Q: The target is sulfide:quinone oxidoreductase from Nitrosomonas, possibly a single domain of it, and the binder is a 71-residue minibinder. These are the two starting sequences.
Target: MSIVTTKLDEKLFITGQISVDDLAEIATAGYQSIICNRPDHEEGETQPTSLELEKAARILGINFIYLPIEVGPVSTRKIESFNKLLTELPGPILAFCNTGNRARALYELN
Starting binder: GGSSAAFRRLRRALKRLLAKAKSPATRRRLQRILKNYPRYERIFKKSKISKYYDYENGTYRYRKKKKKKKQ

Predicted starting complex, target first:
Amino acid sequence: MSIVTTKLDEKLFITGQISVDDLAEIATAGYQSIICNRPDHEEGETQPTSLELEKAARILGINFIYLPIEVGPVSTRKIESFNKLLTELPGPILAFCNTGNRARALYELN
Amino acid sequence: GGSSAAFRRLRRALKRLLAKAKSPATRRRLQRILKNYPRYERIFKKSKISKYYDYENGTYRYRKKKKKKKQ
């Protein structure tokens, strides 16, 4: 596995920015859902769009949910939404942003 | 570059992983994905609509690229 993941819970894993190429390994590892916490266009040409990643995930049968979290203070509504997604989505769940730190913070503010 | 190249690379990566897979469950999943890959690629490659989670309503919504207004 070339992507580095961190387990935060029975159901939840986090990582940094993924690419379409990473989705083959993500599917093989058995992830059923992906939460994209990185807003589109945060980093120019090198950042895949959430739409491109979603198209690839759908081909692989993986649920893909865009829940962008900007750098800085996180609203209560976004924390609540993240928790609801963790409940509703089939696991294992992989959440990502640029480094994984925003996804970690969402979980820890729970 | 672009979506087509990335999707072709993804398909090749899936074939390589299938060749190495030992678990029956993993093999079945990869085989199913690869069997349907050309059909799903064609369908999803053309889509400009994506799904996001609407926190205020607790539901999935769809977004679409803005069209330029007709002058």
Where on the target is the binder meant to sit?

A: The modelled site combines helix, strand and loop. Its helical part includes Val20, Asp21, Leu23, Ala24, Glu25, Ala27 and Thr28, then Ser50 to Ile59, then Lys78, Ser81 and Leu85. Strand residues Asn63 to Tyr66 lie among them in the sequence. So there are greasy patches, with charges of both signs close by. The binder has two helices followed by a long loop region rich in tyrosine and lysine. Structures and binding verdicts alike are computed from predicted interfaces, not measured. For the starting binder, no pose is predicted reliably enough to read contacts from.

Q: The first round's edit is Tyr53Arg + Glu56Ala, both in the binder's loop region. The parent sequence is the starting binder, so neither old residue has a contact that can be trusted. Could this edit give the binder a tighter hold on the target?

A: No, the predicted hold stays similar, and the parent sequence is unchanged. The new pose is no more reliable than the old one, so the contacts can't say why.

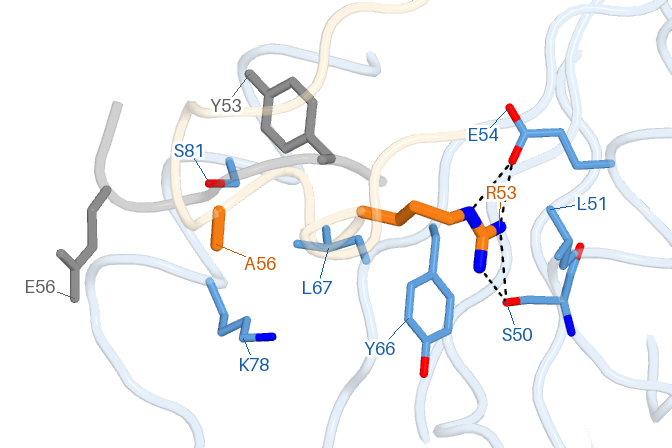
Close-up of Tyr53Arg + Glu56Ala, old side chains gray, new ones orange and target residues blue, among them Glu54, Tyr66, Lys78 and Ser81. Throughout, dashed lines are the polar contacts of just the one model drawn; the text follows the consensus of the predictions, so the two can differ.

Q: Next is Phe44Ala + Lys51Leu, again on the starting binder. Phe44 is in helix 2 and Lys51 in the loop after it, and neither has a reliable contact. Does the edit improve binding, or is it a liability?

A: It's a liability in the prediction, a plain step down, so it is dropped. There is still no trustworthy pose, so the cause stays open. With two changes made together, neither can be blamed alone.

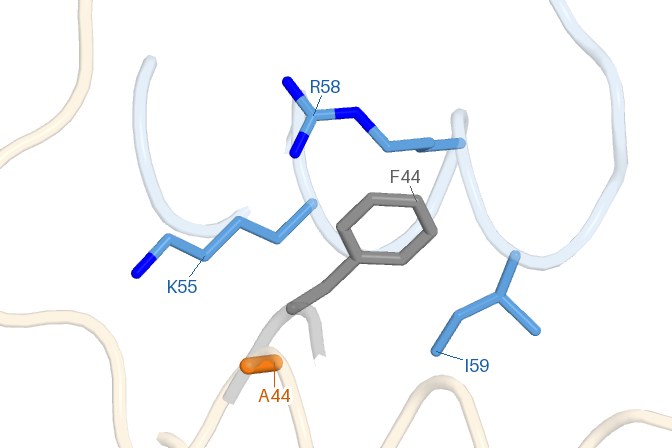
Close-up of Phe44Ala, with target residues Lys55, Arg58 and Ile59.

Q: This round puts Phe44Ala with a different partner: Lys20Arg + Phe44Ala. Lys20 is in helix 1, and the starting binder still offers no readable contacts. Weaker or stronger: the binder with this edit?

A: Stronger, and by a large margin, in the prediction. Both changes are carried forward in a new parent sequence, and its contacts can now be read. Ala44 rests against the target's Lys55 and Ile59, while Arg20 makes no lasting contact. A small alanine may suit that spot, but the same alanine was in the weaker pair before, so the credit can't be assigned to it.

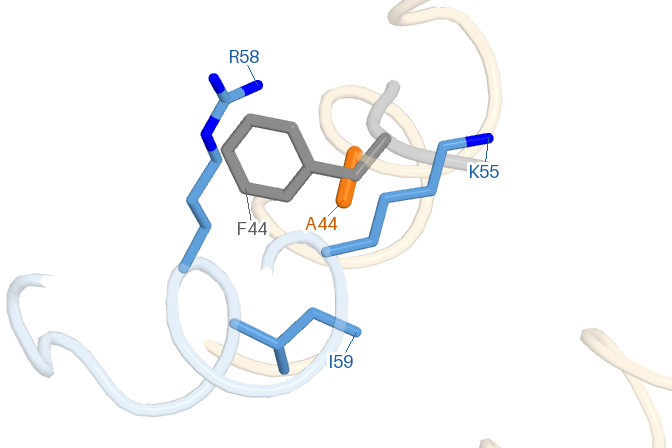
Close-up of Phe44Ala, with target residues Lys55, Arg58 and Ile59.

Q: Now a single edit, Thr26Tyr. Thr26 is in helix 2 and only grazes the target's Thr28. Is the Thr26Tyr variant going to bind the target worse?

A: Yes, much worse, according to the prediction, and the parent sequence stands. The reliable pose is lost, so Tyr26 has no contacts to report. A likely reason is size: a bulky aromatic ring replaces a small side chain that was already next to the target.

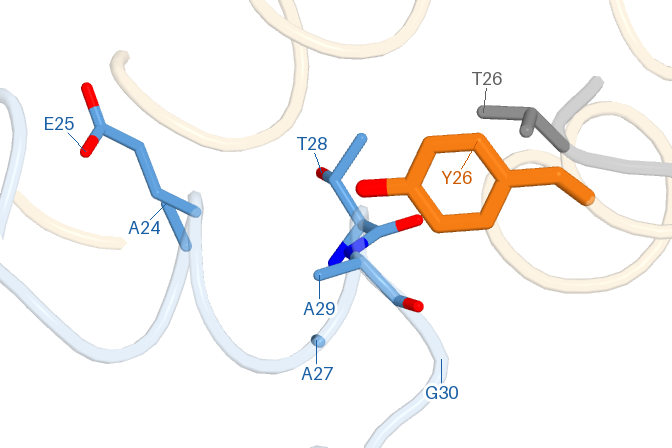
Close-up of Thr26Tyr, the variant laid onto the earlier design's pose, with target residues including Ala24, Ala27, Thr28 and Gly30.

Q: The next edit is Arg29Phe + Tyr60Pro. Arg29, in helix 2, uses its side chain to hydrogen-bond the backbone of the target's Thr28 and also lies against Gly30. Tyr60, in the loop region, rests on Ile65. Is this variant predicted to strengthen or weaken binding to the target?

A: Predicted to strengthen it, by a plain margin, so both changes join the parent sequence. Phe29 now sits against Ala27, and Pro60 touches nothing for long. Elsewhere, Leu10 gains Ala56, while the backbone hydrogen bonds from Ser47 to Lys55 and from Tyr55 to Ser81 disappear. Phenylalanine's nonpolar ring probably suits Ala27, but the two changes aren't separated.

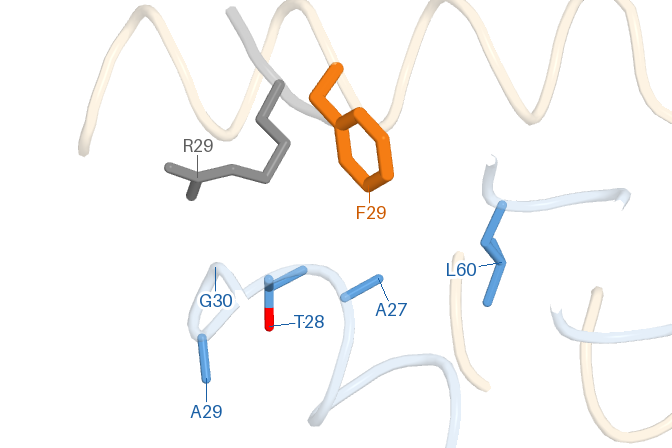
Close-up of Arg29Phe, with target residues Ala27, Thr28, Ala29, Gly30 and Leu60.

Q: Phe7Lys + Tyr55Met comes next. Phe7, in helix 1, covers the target's Lys55 and Ala56. Tyr55, in the loop region, has no lasting contact. For a report, in brief: what is the expected effect of this edit on binding?

A: Expected to diminish binding, and severely, so the parent sequence stays. Lys7 now lies against Ile59, and Met55 reaches Ser81 and Lys84. Arg20 even gains a salt bridge with the target's Glu25, but Leu10 loses Val20, Leu30 loses Thr28 and Ala44 loses Lys55. One likely factor is that the edit swaps a greasy ring for a positive charge in a spot near the target's own Lys55. The pairing leaves Met55's share unknown.

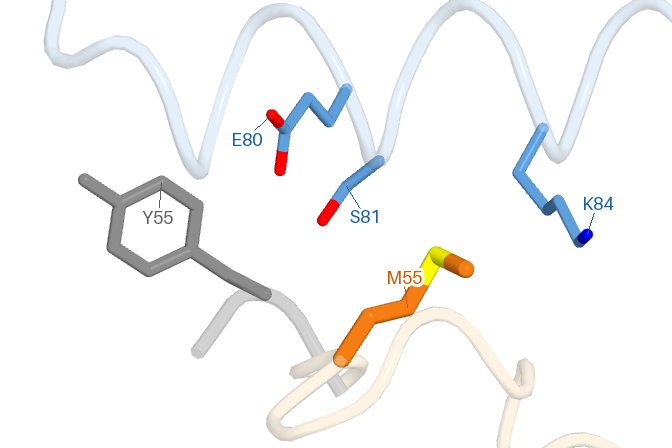
Close-up of Tyr55Met, the old binder laid onto the new pose, with target residues Glu80, Ser81 and Lys84.

Q: The edit here is Leu17Lys + Thr26Ile. Leu17, in helix 1, rests on the target's Ala24 and Glu25, and Thr26 touches Thr28. Could this edit give the binder a tighter hold?

A: No, a much looser hold is predicted, and neither change is kept. Yet Lys17 still touches Ala24 and Glu25 and adds Thr28, while Ile26 keeps Thr28. The contacts don't explain the drop, and the pair doesn't show which change matters.

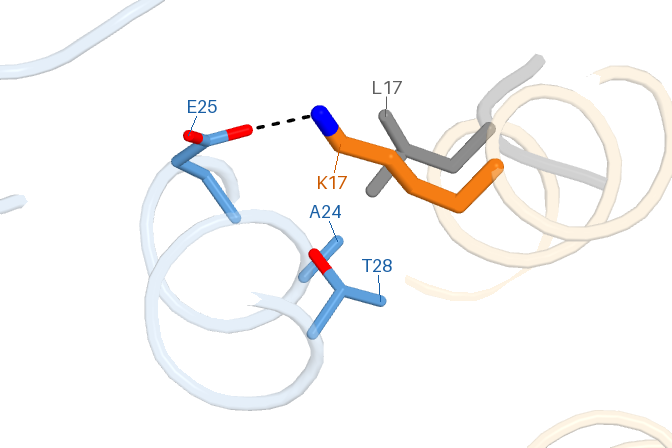
Close-up of Leu17Lys, with target residues Ala24, Glu25 and Thr28.

Q: Now Ile49Arg alone. Ile49 is in the loop after helix 2, and its one listed contact is a hydrogen bond from its backbone to the target's Arg58. Does Ile49Arg improve binding, or is it a liability?

A: It improves binding in the prediction, by a plain margin, and Arg49 enters the parent sequence. Arg49 forms a salt bridge with the target's Glu54, hydrogen-bonds Ser50, and lies along Ser50, Leu51 and Tyr66. Glu56 also pairs with Lys78, and Tyr62 meets Leu89. The likely reason is charge: a positive side chain now faces a negative one. As a single edit, it can take the credit itself.

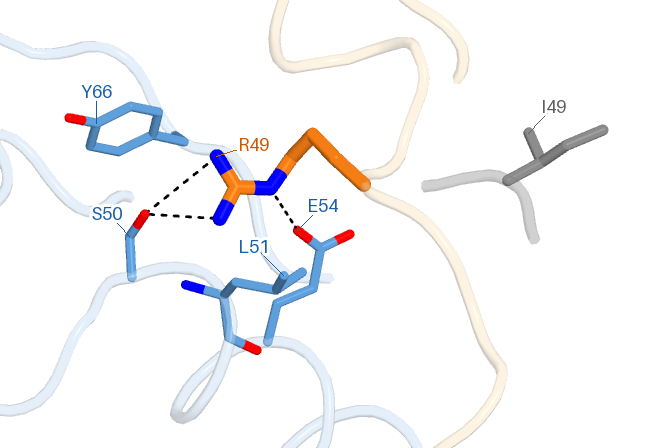
Close-up of Ile49Arg, the old binder laid onto the new pose, with target residues Ser50, Leu51, Glu54 and Tyr66.

Q: Next, Ser47Met + Tyr52Ala, both in the loop region. Ser47 hydrogen-bonds the target's Arg58 and lies against it, while Tyr52 lightly brushes Asn63, Phe64 and Ile65. Weaker or stronger: the binder with this edit?

A: Neither; the prediction is about level, and the parent sequence stays as it is. Met47 spreads over Glu54, Lys55 and Arg58, Ala52 rests on Tyr66, and Ala44 gains Arg58. Methionine's wider contact may roughly make up for the lost hydrogen bond.

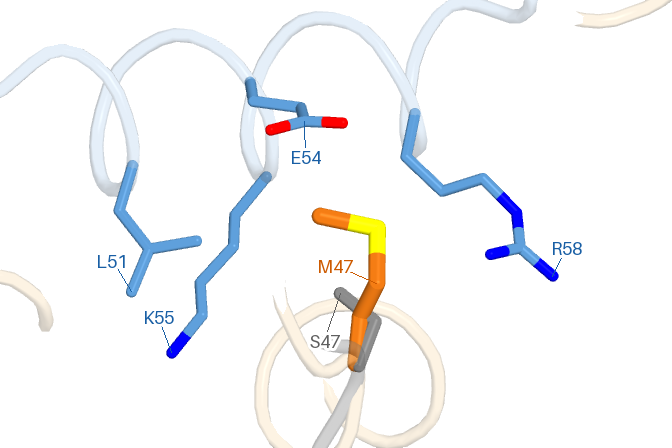
Close-up of Ser47Met, with target residues Leu51, Glu54, Lys55 and Arg58.

Q: Ala13Ser + Lys68Leu is the next edit. Ala13, in helix 1, lightly touches the target's Asp21 and Ala24, and Lys68, near the binder's C-terminal end, has no lasting contact. Is this variant going to bind the target worse?

A: No, about equally, by the prediction, so nothing carries over. Ser13 makes the same light touches and Leu68 still finds nothing lasting. Serine is nearly as small as alanine, which fits the lack of change.

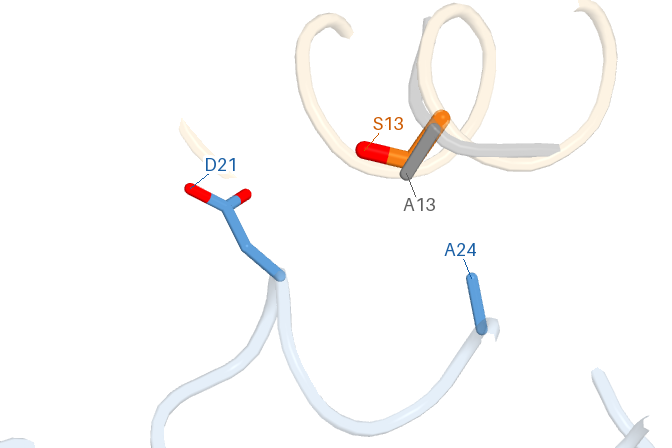
Close-up of Ala13Ser, with target residues Asp21 and Ala24.

Q: Staying in the lysine-rich tail, the edit is Lys64Leu + Lys65Ala. Neither lysine keeps a contact with the target. Is the variant predicted to strengthen or weaken binding?

A: Neither; predicted binding stays about the same, and the parent sequence is kept. Leu64 now rests on the target's Asn63, Ala65 touches nothing lasting, and Tyr62 picks up Leu85. A greasy leucine probably gains little from a polar asparagine.

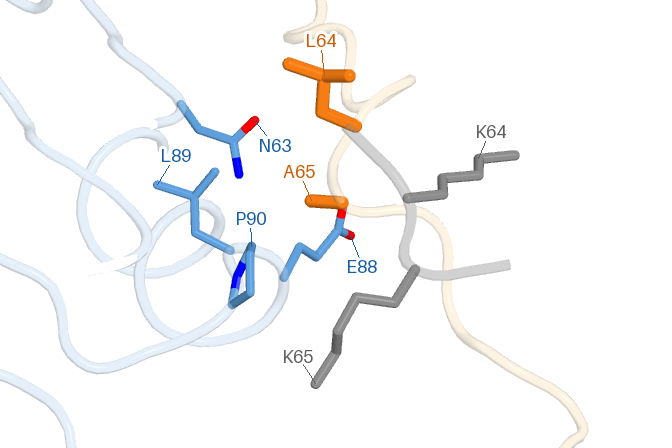
Close-up of Lys64Leu + Lys65Ala, with target residues Asn63, Glu88, Leu89 and Pro90.

Q: Lys45Leu + Tyr62Phe is next. Lys45, in helix 2, hydrogen-bonds the target's Lys55 through its backbone, and Tyr62, in the loop region, rests on Leu89. In brief, what is the expected effect on binding?

A: Expected to have no real effect, so the edit is not kept. Leu45 makes the same hydrogen bond, as it comes from the backbone and not the side chain. Phe62 only skims Glu88, Tyr55 loses Leu85, and the salt bridge between Glu56 and Lys78 goes. Why those losses cost nothing in the prediction is unclear.

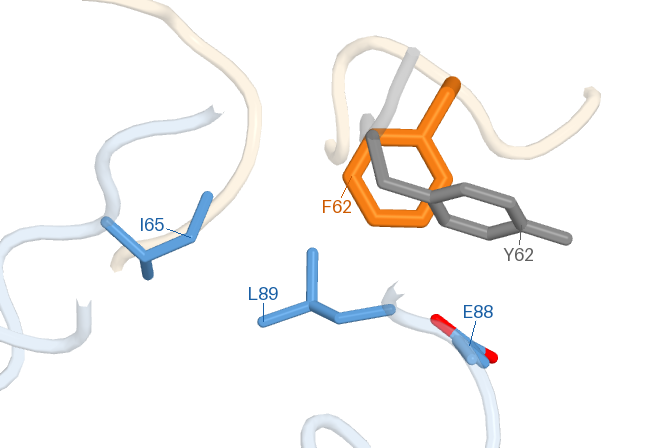
Close-up of Tyr62Phe, with target residues Ile65, Glu88 and Leu89.

Q: Here Ser47Met is tried alone. In the parent sequence, Ser47 still hydrogen-bonds and touches the target's Arg58. Could Ser47Met give the binder a tighter hold?

A: No, the predicted hold stays similar, and Ser47 remains. Met47 again covers Glu54, Lys55 and Arg58, while Glu56 loses its salt bridge with Lys78. On its own, then, the swap looks neutral, again consistent with broader contact replacing a hydrogen bond.

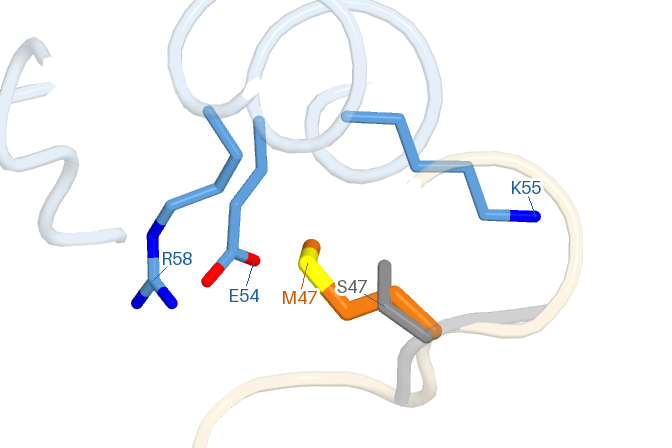
Close-up of Ser47Met, with target residues Glu54, Lys55 and Arg58.

Q: Another single edit, Lys65His, returns to the tail, where Lys65 has no lasting contact. Does it improve binding, or is it a liability?

A: Neither; it's neutral in the prediction, and the parent sequence stands. His65 finds no lasting contact either, which probably explains the result. The Glu56 to Lys78 salt bridge is missing here too, again without a predicted penalty.

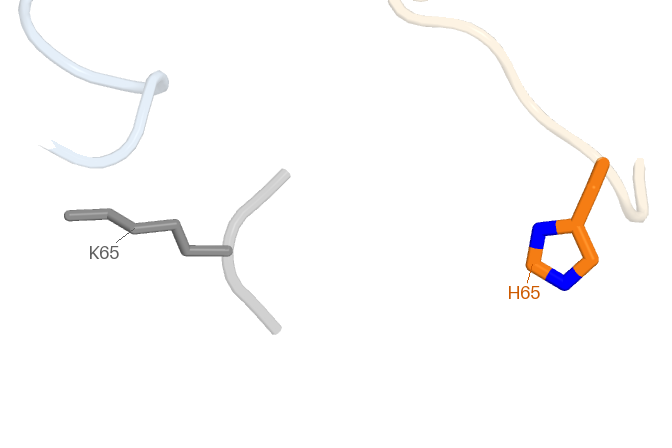
Close-up of Lys65His, the old binder laid onto the new pose, with no target residue close enough to be drawn.

Q: Back in helix 2, the edit is Glu41Met + Ala44Asp. Glu41 just brushes the target's Ile59, and Ala44 sits against Lys55 and Ile59. Weaker or stronger: the binder with this edit?

A: Weaker, by a large margin, in the prediction, so both changes are dropped. Asp44 does form a salt bridge with Lys55, but Met41 has no lasting contact. Leu10 gives up Leu60 and Tyr37 gives up Ile59, though Ile33 moves onto Ile59 and Leu10 onto Asp21. One likely cost is a charged aspartate beside greasy Ile59, but the pair can't settle it.

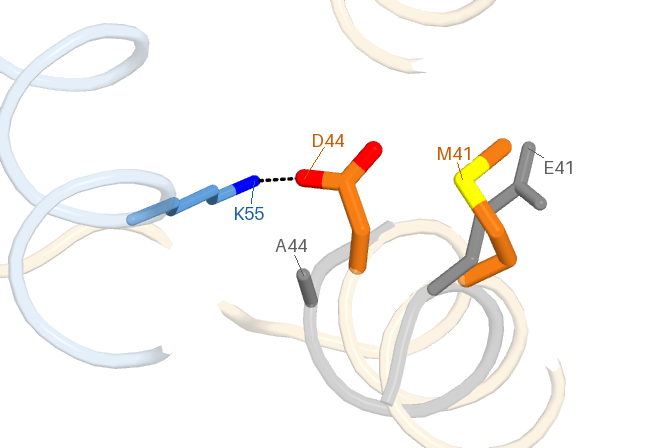
Close-up of Glu41Met + Ala44Asp, the old binder laid onto the new pose, with target residue Lys55.

Q: The edit now is Phe29Ile + Tyr53Ile. Phe29, in helix 2, rests on the target's Ala27, and Tyr53, in the loop region, has no lasting contact. Is this variant going to bind the target worse?

A: Yes, far worse, by the prediction, and the parent sequence is kept. Ile53 gains a greasy cluster of Ile65, Leu67, Ser81 and Leu85, but the whole pose shifts. Ile29 only skims Ala27, Arg9 loses Asp21, and Thr26 and Leu30 both lose Thr28. The new loop contacts may come at the helices' expense, though the two changes aren't separated.

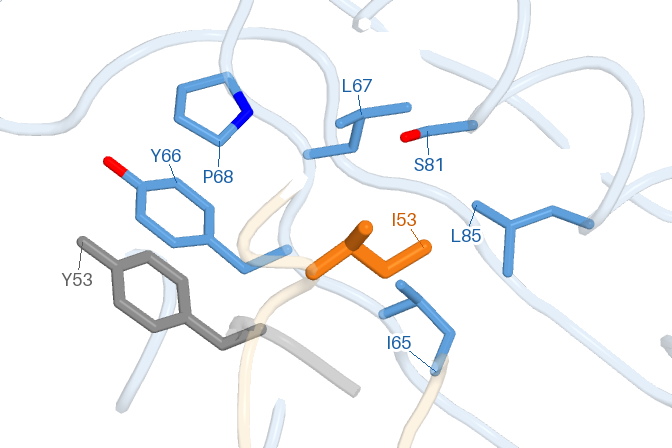
Close-up of Tyr53Ile, with target residues including Ile65, Leu67, Ser81 and Leu85.

Q: Which design comes out best overall, and how does it differ from the start?

A: The best is the current parent sequence, which carries Lys20Arg, Arg29Phe, Phe44Ala, Ile49Arg and Tyr60Pro. It is predicted to bind far better than the starting binder, with an interface that is now modelled confidently.
Best design: GGSSAAFRRLRRALKRLLARAKSPATRRFLQRILKNYPRYERIAKKSKRSKYYDYENGTPRYRKKKKKKKQ

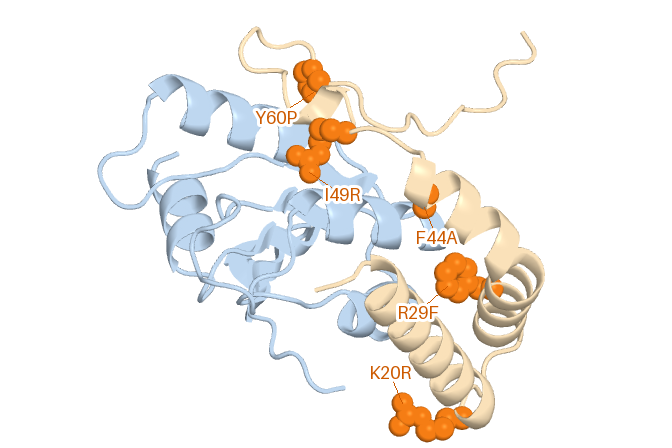
The whole final complex, target pale blue and binder pale orange, with the side chains that differ from the start as orange spheres.

Q: What does this target want from a binder?

A: The predictions favor two helices with a greasy face, held in place by a few well-placed charges. In helix 1, Phe7, Leu10, Leu14 and Leu17 cover Val20, Leu23, Ala24, Ala56, Ile59 and Leu60, while Arg9 pairs with Asp21. Nonpolar side chains look right there: the pairs that put lysine at 7 or 17 are both predicted to be much weaker, though each had a partner change.

In helix 2, Leu30, Ile33, Tyr37 and Tyr40 line Thr28, Ile59 and Leu60. Position 26 favors a small threonine: tyrosine alone is predicted to be very costly, and isoleucine appears only in a poor pair. Phenylalanine at 29 and alanine at 44 belong to the best design, but both were only tested alongside other changes.

In the loop, the clearest lesson is position 49, where arginine reaches Glu54. Position 47 accepts serine or methionine. The Glu56 to Lys78 salt bridge looks expendable, and the tail changes tried at 64, 65 and 68 make little predicted difference. What to avoid is bulk at 26 and, more tentatively, charge on the greasy helix faces. A new contact is no guarantee either: several variants gain contacts and are still predicted to bind much worse.